# Reading a minibinder interface on a bacterial ribonuclease, one candidate at a time

The target is a bacterial ribonuclease, an enzyme that cuts RNA; the binder is a 66-residue minibinder. All structures and all effects on binding below were computed by a model, and nothing was measured in a lab.

Target sequence: MTHRHSSRTTRARTRLTLGIDEAGRGPVLGPMVMAAVCLDSGGARWLTRTGVRDSKAFGASSKARSARAELAAEVSARAVHAEVQVIDVAVIDRRVRRHELNLLEREIAEQLIARAPAVDAIIADGKNLFRPLSQRYPHLEACDGGEARHASVAAASILAKHRRDELFACIAQRYQPLFGELRGGGYVNEATRRFLRAHVERFGRLPPEARRSWPYAYLADLLGPGFDPFADLDDGAPAPGQMTLL

Starting design: QEIEIEERDDKGKWVLDEDGKEYEVVEAEGDDDDEVMYAFFVEDKDGRLYMVQFYDDDKKLYLVEF

Here is the predicted structure of the unmutated complex.
């Protein structure tokens, strides 16, 4: 009677796919966030039905942030494994000083891979960014637009963006009483430029949430040509060629 | 330090500087419905990463190595 279990031992095992994506690489304010999500086939199908692969159409509105929060909960409930890693402004600045932003992100991705379960495929969203990892991980594909094609990448994108939404909301709430509403997730837009100008005018320095390694041509009148973005970073690295094209 | 942004049909977007040096756009991000100011990443042929920034009231584009 127990020998009738043999059909279960011949079933193809579940395929596991790890998706990797990040949020907040471009903004001047706040941290970067990288996420890795492992899905089996059932989780991938389920999350695709909930619209996770269509999340790029959500935009940046409060409705979009709420929709991402709901999808993030679904991802966390269905994933075989999920991890989110926050990369602080100070870490970003130390590595950008050395021209190592891509290397930093590859190192974070490797840490996420090392903590994930063994998988049949890794899909990392960022072709040029992650292509060098394919040499070390033969089952890794680095591609652009992976969230539209792979549920695990779409799920990672949702987790990274949602976590960054939360972290940026904290920054915005801190400064709202002083300078009013911050919009746009910390990207260099008019609201962000006004905030940074007001903060420098009032306090004589950039806020701690600003990535000092980013360019500040729009504040040149206040910061001056002698501005050293790395003066506070007592790490000994040589000053990079940060001021090209000025 | 004017640059051109060139879309190539099957090769994505490219930036050309005044000397004709080419950079591949590797990440372009914009705001939502607010005034969009792009900060996007480009790479030269050697894999060096730069950010291109420009602002509504400034005709120059800035390349900053990352």
């Amino acid at each position: 009677m127990t020998h009738r279990h043999s059909s279960r031992t011949t079933r193809a095992r579940t395929r596991l796919t790890l998706g990797i994506d990040e949020a907040g690489r471009g903004p001047v304010l706040g941290p970067m966030v990288m996420a890795a999500v492992c899905l089996d086939s059932g989780g991938a199908r389920w999350l695709t039905r909930t619209g996770v692969r269509d999340s790029k159409a959500f935009g940046a509105s409060s409705k979009a942030r709420s929709a991402r929060a709901e999808l993030a909960a679904e991802v966390s409930a269905r994933a075989v494994h999920a991890e989110v890693q926050v990369i602080d402004v100070a870490v970003i600045d130390r590595r950008v000083r050395r021209h190592e932003l891509n290397l930093l992100e590859r190192e974070i991705a490797e840490q996420l891979i090392a903590r994930a379960p063994a998988v049949d495929a890794i899909i990392a969203d960022g072709k040029n960014l992650f292509r060098p990892l394919s040499q070390r991980y033969p089952h890794l594909e680095a591609c652009d637009g992976g969230e539209a094609r792979h549920a695990s990448v779409a799920a990672a994108s949702i987790l990274a963006k949602h976590r960054r939404d939360e972290l940026f909301a904290c920054i915005a709430q801190r400064y709202q009483p002083l300078f009013g509403e911050l919009r746009g997730g910390g990207y260099v837009n008019e609201a962000t430029r006004r905030f940074l100008r007001a903060h420098v005018e009032r306090f004589g320095r950039l806020p701690p949430e600003a990535r000092r390694s980013w360019p500040y041509a729009y504040l040149a009148d206040l910061l001056g040509p002698g501005f050293d973005p790395f003066a506070d970073l007592d790490d000994g690295a040589p000053a990079p060629g940060q001021m090209t094209l000025l | 330090q004017e640059i051109e942004i060139e879309e190539r049909d099957d090769k994505g977007k490219w930036v050309l500087d005044e000397d004709g040096k080419e950079y591949e756009v590797v990440e372009a991000e914009g705001d939502d419905d607010d005034e969009v100011m792009y900060a996007f990443f480009v790479e030269d042929k050697d894999g060096r990463l730069y950010m291109v920034q420009f602002y509504d009231d400034d005709k120059k584009l800035y390349l900053v190595e990352f």

The target site mixes characters. Val96, Leu101, Trp214 and Pro215 offer nonpolar surface, Arg25, Lys161 and Arg193 carry positive charge, and Glu22 and Glu190 are negative. Loops around Gly26, Ala60 and Asn189 expose backbone. The starting binder met this site mostly with strands and the loops joining them. Each candidate below was built on the best design so far, "the incumbent".

## 1. E27D/E43H/F66Y

This candidate changed two strand residues and one near the binder's C-terminus, and it was much less likely to bind, by the model. In the incumbent, Glu27 paired with target Arg25, Glu43 hydrogen-bonded to Asn102, and Phe66 sat against Val96, Leu101 and Trp214. The new complex was not predicted reliably enough to read contacts. One plausible factor is the polar hydroxyl that Tyr66 brings to a nonpolar pocket. The incumbent stayed.

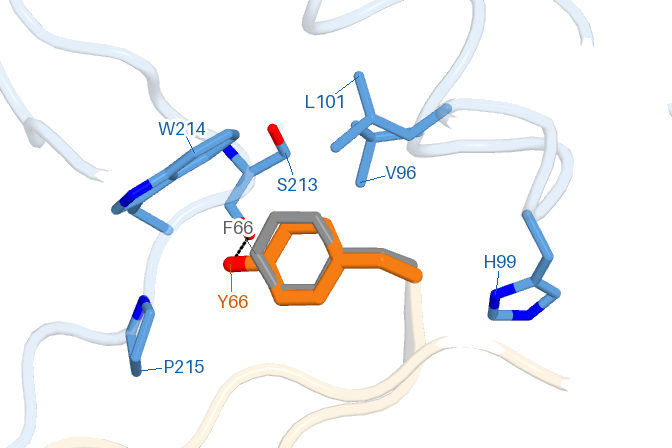
F66Y, with the old side chain in gray, the new one in orange and target residues, including Val96, Leu101 and Trp214, in blue. In every panel, a dashed line is a polar contact in that particular model; only those that persist from model to model count as bonds in the text.

## 2. F41L/E43P/E65I

With these three strand changes, predicted affinity fell sharply. Phe41 had covered target Arg25 and Leu101, Glu43 had bonded to Asn102, and Glu65 had rested on His99. Again the model gave no trustworthy placement, so the replacements' contacts are unknown. Proline fits poorly within a strand, which may be why P43 hurt. None of the changes was kept.

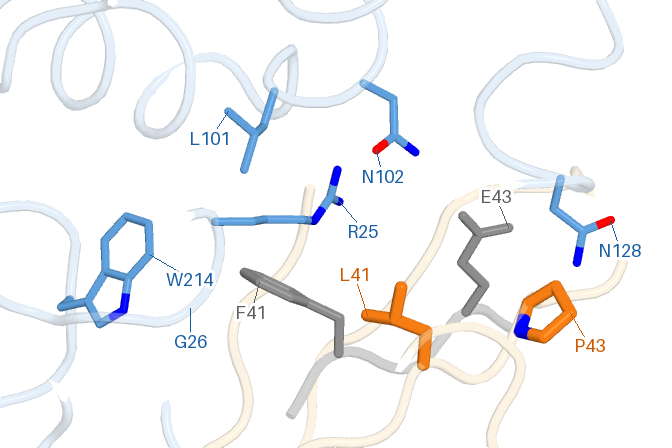
F41L and E43P, with target residues including Arg25, Leu101 and Asn102.

## 3. M37V/Y55D/Y62D

Here a loop methionine was trimmed and two tyrosines became aspartates; the candidate was more likely to bind, by the model. Met37 had touched target Val188, Tyr55 had covered Arg193 and Tyr218, and Tyr62 had covered Ala217 and Leu246. None of the replacements held a steady contact. Instead the binder shifted: Glu29 and Asp33 gained hydrogen bonds to the backbone of Gly26 and Ala60, and Tyr38 met Tyr187, while Glu27 lost its salt bridge with Arg25. The contacts don't show which change helped. All three became part of the incumbent.

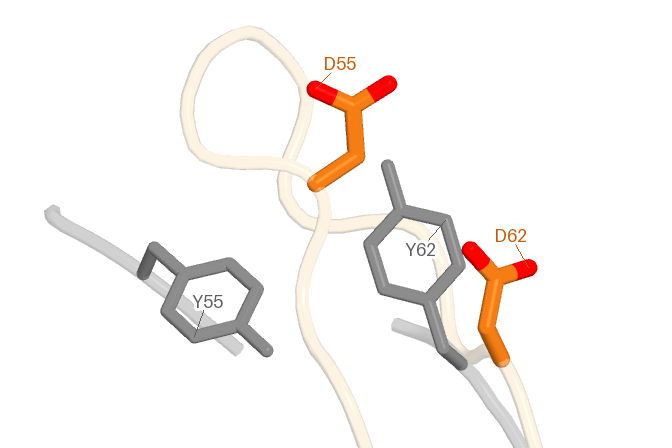
Y55D and Y62D, with the old binder laid onto the new pose; no target residue is close enough to be drawn.

## 4. G30S/L63M/E65R

Predicted affinity was higher with these three strand changes. Position 30 stayed at the fringe of target Tyr187, and position 63 touched nothing before or after. Arg65 still lay on His99 but lost the backbone hydrogen bond that Glu65 had made there. Elsewhere, Glu27 regained its salt bridge with Arg25, while Glu43 lost its bond to Asn102. These mixed shifts don't explain the gain. The trio joined the incumbent.

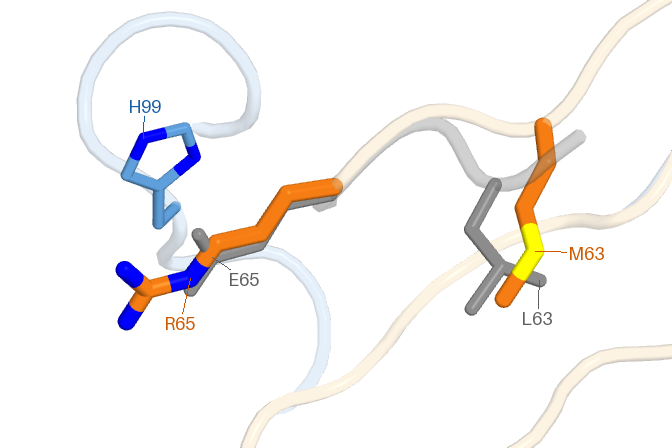
E65R and L63M, with target His99.

## 5. D32E/K59G/F66V

This set, two loop changes and one at the C-terminal end, was predicted to be damaging. Glu32 kept the salt bridge with target Lys161 but left Ala60 and came near Asp165; that like-charge approach may have cost something. Position 59 had no contact either way. Val66 gave up Trp214, kept Val96 and Leu101, and gained backbone-to-backbone hydrogen bonds with Glu100 and Leu101. Since the changes came together, Val66 can't be judged alone. The incumbent stood.

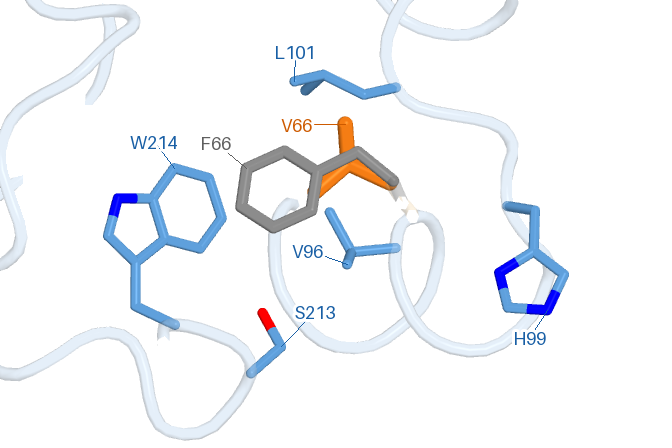
F66V, with target residues including Val96, Leu101 and Trp214.

## 6. V26F/D31L/F66H

By the model, this combination was far less likely to bind. Phe26 still covered target Asn128, Leu31 kept Tyr187 but lost Gly184, and His66 held all of Phe66's neighbors. The pose moved, however, and Glu27 lost its salt bridge with Arg25. Histidine is more polar than phenylalanine, perhaps a poor match for the pocket around Leu101. The incumbent was unchanged.

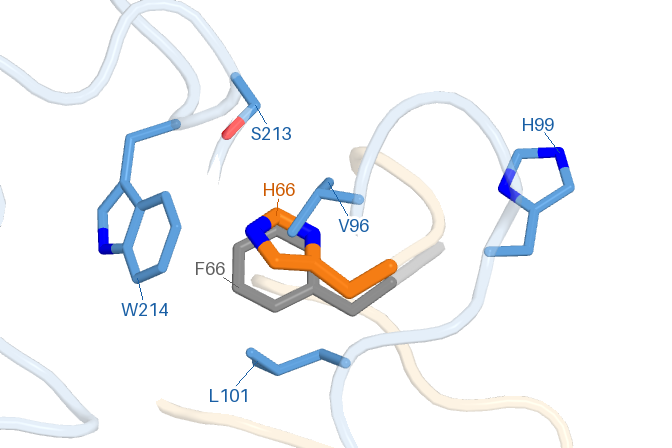
F66H, with target residues including Val96, Leu101 and Trp214.

## 7. F41H/L49Y/F54I

These three strand changes were predicted to be strongly damaging. His41 kept target Arg25 but lost Gly26. Tyr49 swapped Leu101 for Asn102 and Asn128, and Ile54 lost a marginal contact with Val188. The salt bridge between Glu27 and Arg25 also disappeared. Leu49 had matched one nonpolar side chain with another, and giving that up is a likely part of the loss. The candidate was dropped.

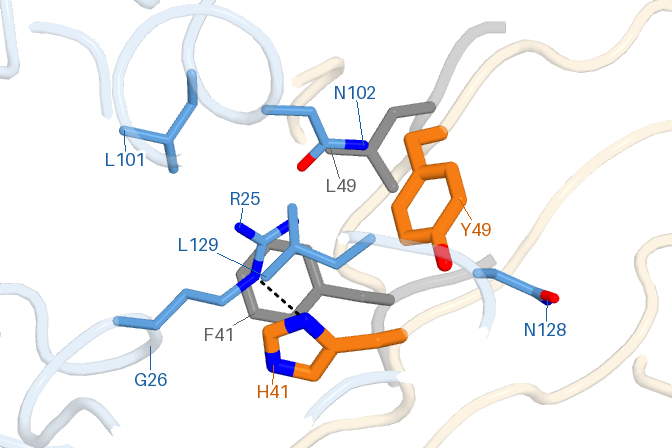
L49Y and F41H, with target residues including Arg25, Leu101 and Asn128.

## 8. D31E/L49M/M51I

Predicted affinity fell by a large margin. Glu31 kept Asp31's neighbors, target Gly184 and Tyr187, and Ile51 kept Trp214 and Pro215. Met49 did not hold Leu101 and only grazed Asn102. The binder also shifted, costing Val26 its contact with Asn128 and Asp56 its contact with Asn189. The lost nonpolar contact at Leu101 may matter most, though the shift clouds the picture. Nothing was carried forward.

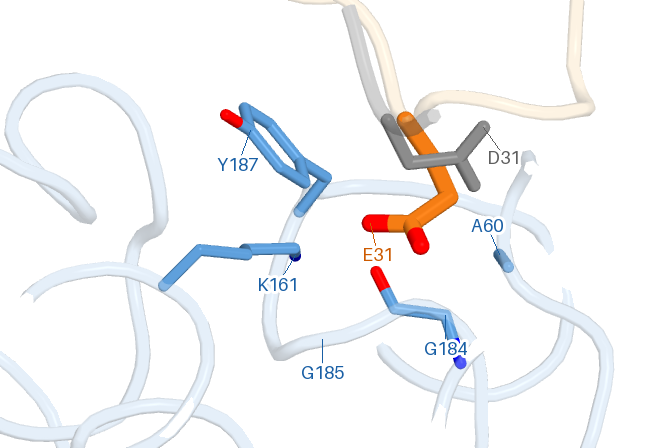
D31E, with target residues including Lys161, Gly184 and Tyr187.

## 9. E29M/D31Y/R65I

This candidate was less likely to bind, by the model. Glu29 had hydrogen-bonded to target Tyr187 and to the backbone of Gly26; Met29 still touched both residues but made neither bond. Tyr31 moved from Gly184 and Tyr187 to Asn189, while Ile65 stayed on His99. Methionine's side chain lacks glutamate's charge and hydrogen-bonding ability, which probably contributed. The incumbent remained.

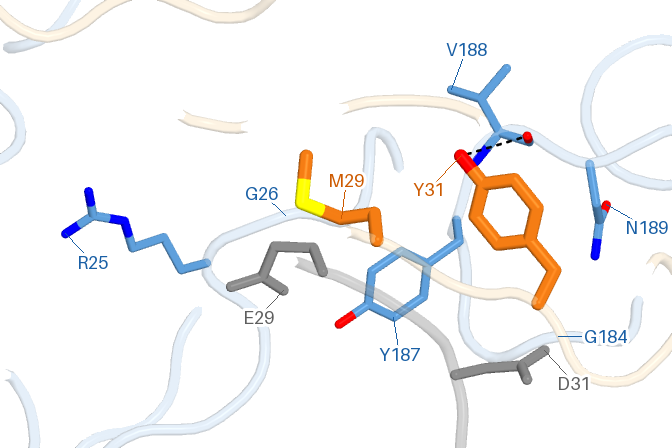
E29M and D31Y, with target residues including Gly26, Tyr187 and Asn189.

## 10. D32T/F41Q/D55T

Two loop aspartates became threonines and Phe41 became glutamine, and predicted affinity was lower. Thr32 lost the salt bridge with target Lys161 and nearly all contact with Ala60. Gln41 gained hydrogen bonds to Arg25, side chain and backbone, but lost Gly26. Thr55 gave up only marginal contacts. Uncharged threonine cannot pair with Lys161, a reasonable partial explanation. The changes were not kept.

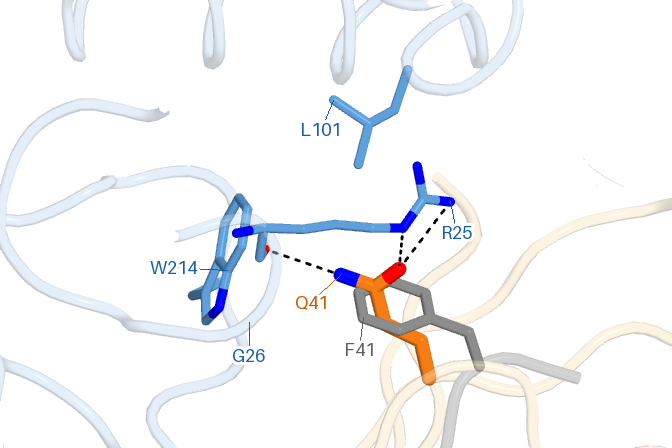
F41Q, with target residues including Arg25, Gly26 and Leu101.

## 11. D33A/F41P/F66Y

The model judged this set strongly damaging. In the incumbent, Asp33 sat on target Ala60, Phe41 on Arg25 and Gly26, and Phe66 on Val96, Leu101 and Trp214. The predicted placement was too uncertain to say what replaced those contacts. A proline at strand position 41 may have disturbed the binder's own fold. The incumbent held its place.

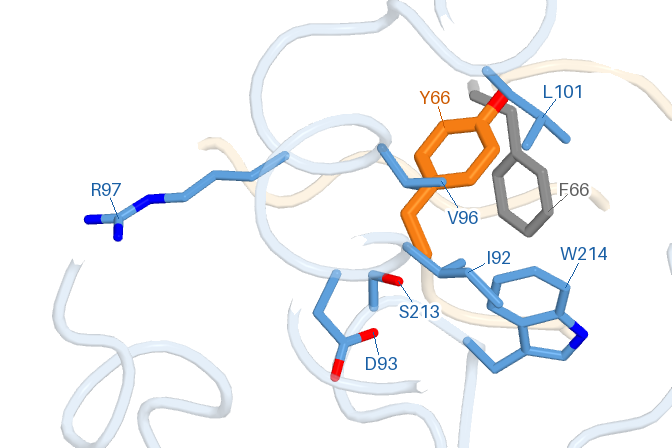
F66Y, with the variant laid onto the earlier design's pose and target residues including Val96, Leu101 and Trp214.

## 12. D56K/D62L/F66R

Predicted affinity dropped steeply with this trio. Asp56 had formed a salt bridge with target Arg193, bonded to the backbone of Glu190 and touched Asn189; Lys56 did none of this. Leu62 kept Pro215 and added Met243. Arg66 lost Trp214 but bonded to the backbone of Ser213. Lysine shares Arg193's positive charge, so repulsion is a likely contributor. The incumbent went on unaltered.

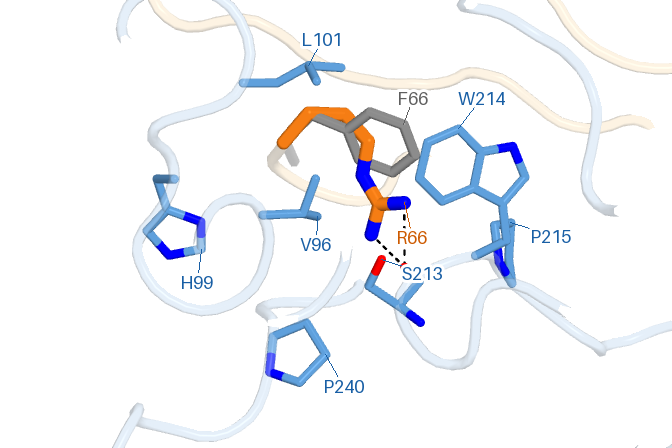
F66R, with target residues including Val96, Leu101, Ser213 and Trp214.

## 13. S30N/D31S/M51S

This candidate was much less likely to bind, by the model. Asn30 stayed at the edge of target Tyr187, and Ser31 kept Tyr187 but lost Gly184. Ser51 lost Trp214 and scarcely reached Pro215, both of which Met51 had covered. Serine is small and polar, so it probably fills this nonpolar spot badly. None of the three was adopted.

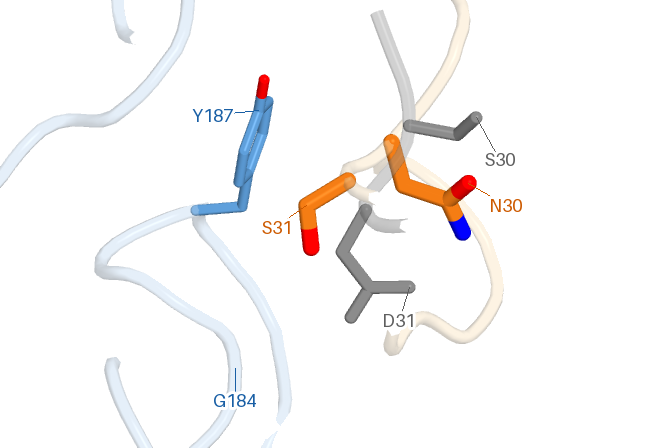
D31S and S30N, with target Gly184 and Tyr187.

## 14. E27Q/K60L/F66V

These changes, at a strand, a loop and the C-terminal end, were together predicted to be advantageous. Gln27 replaced the salt bridge with target Arg25 by a hydrogen bond, and Leu60 touched nothing, like Lys60. Val66 lost Trp214, kept Val96 and Leu101, and gained backbone-to-backbone bonds with Glu100 and Leu101. Elsewhere, Asp55 formed a salt bridge with Arg193. Gln27 also removed a negative charge near Glu22, which may have eased repulsion. All three changes entered the incumbent.

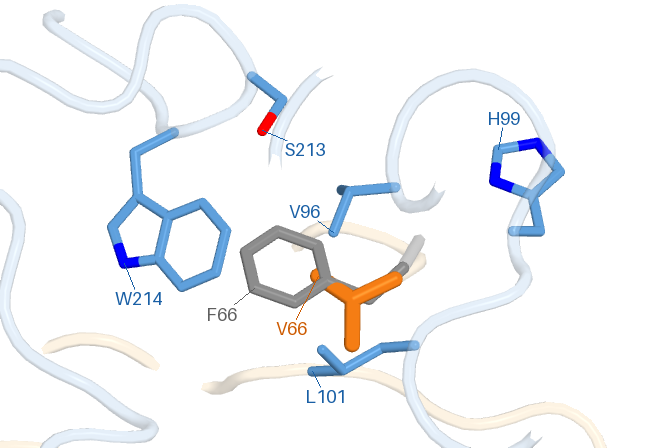
F66V, with target residues including Val96, Leu101 and Trp214.

## 15. V25I/D33E/D58K

Predicted affinity was lower for this set. Ile25 and Lys58 touched nothing, as before. Glu33 lost the hydrogen bond to the backbone of target Ala60 and instead paired with the target's Arg65, resting on Arg183 and Gly184. Glutamate's extra length may overshoot Ala60. Asp55 also lost its salt bridge with Arg193. The incumbent was retained.

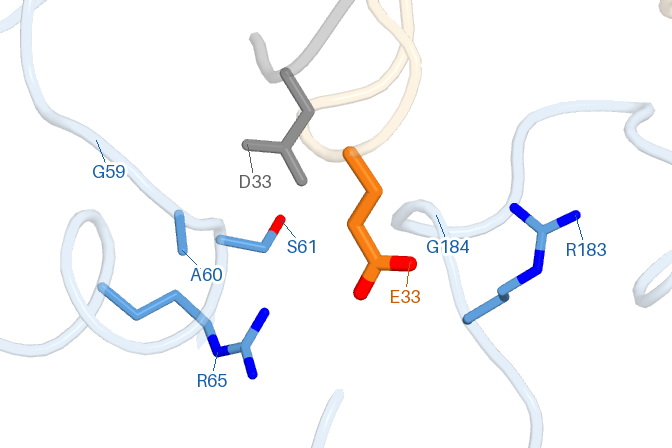
D33E, with target residues including Ala60, Arg65 and Arg183.

## The overall best

The fourteenth candidate finished as the best design, with predicted affinity far higher than the start's. It carries M37V/Y55D/Y62D, G30S/L63M/E65R and E27Q/K60L/F66V.

Final design: QEIEIEERDDKGKWVLDEDGKEYEVVQAESDDDDEVVYAFFVEDKDGRLYMVQFDDDDKLLDMVRV

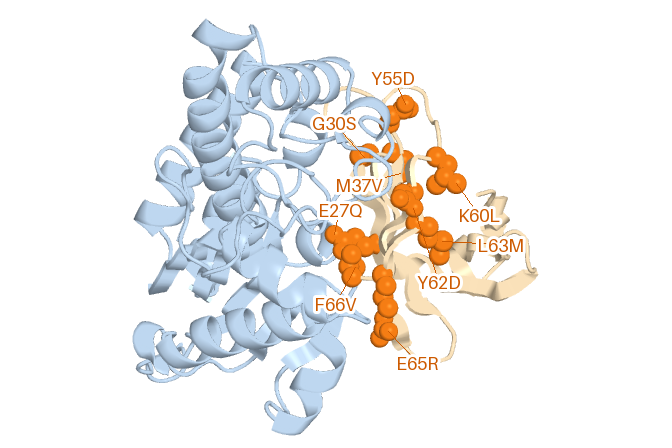
The whole final complex, with the target in pale blue, the binder in pale orange and the side chains that differ from the start as orange spheres.

## What this target wants from a binder

Every change was tested in company, so these lessons are leanings, not proofs. Against target Val96 and Leu101, the predictions favor a nonpolar side chain at binder position 66. Phenylalanine and valine both appeared in incumbents, though valine was also in a losing set; every set with tyrosine, histidine or arginine there lost. Leu49 on Leu101 and Met51 on Trp214 are best left alone, as is Phe41 over Arg25 and Gly26, where leucine, histidine, glutamine and proline all came in losing sets.

Acidic side chains suit the positive and backbone-rich parts: Asp32 for Lys161 and Arg68, Asp33 for the Ala60 backbone, Asp55 and Asp56 for Arg193, and Glu29 for Tyr187 and the nearby loop backbone. Length seems to matter, since glutamate at 32 or 33 came with losses. Near Glu22, neutral Gln27 could still bond to Arg25.

The predictions advise against proline in the strands at 41 or 43, polar groups in the pocket around Leu101, and positive charge facing Arg193. They also suggest that contact alone is a poor guide: large tyrosines at 55 and 62 were given up in a set that improved the predicted binding.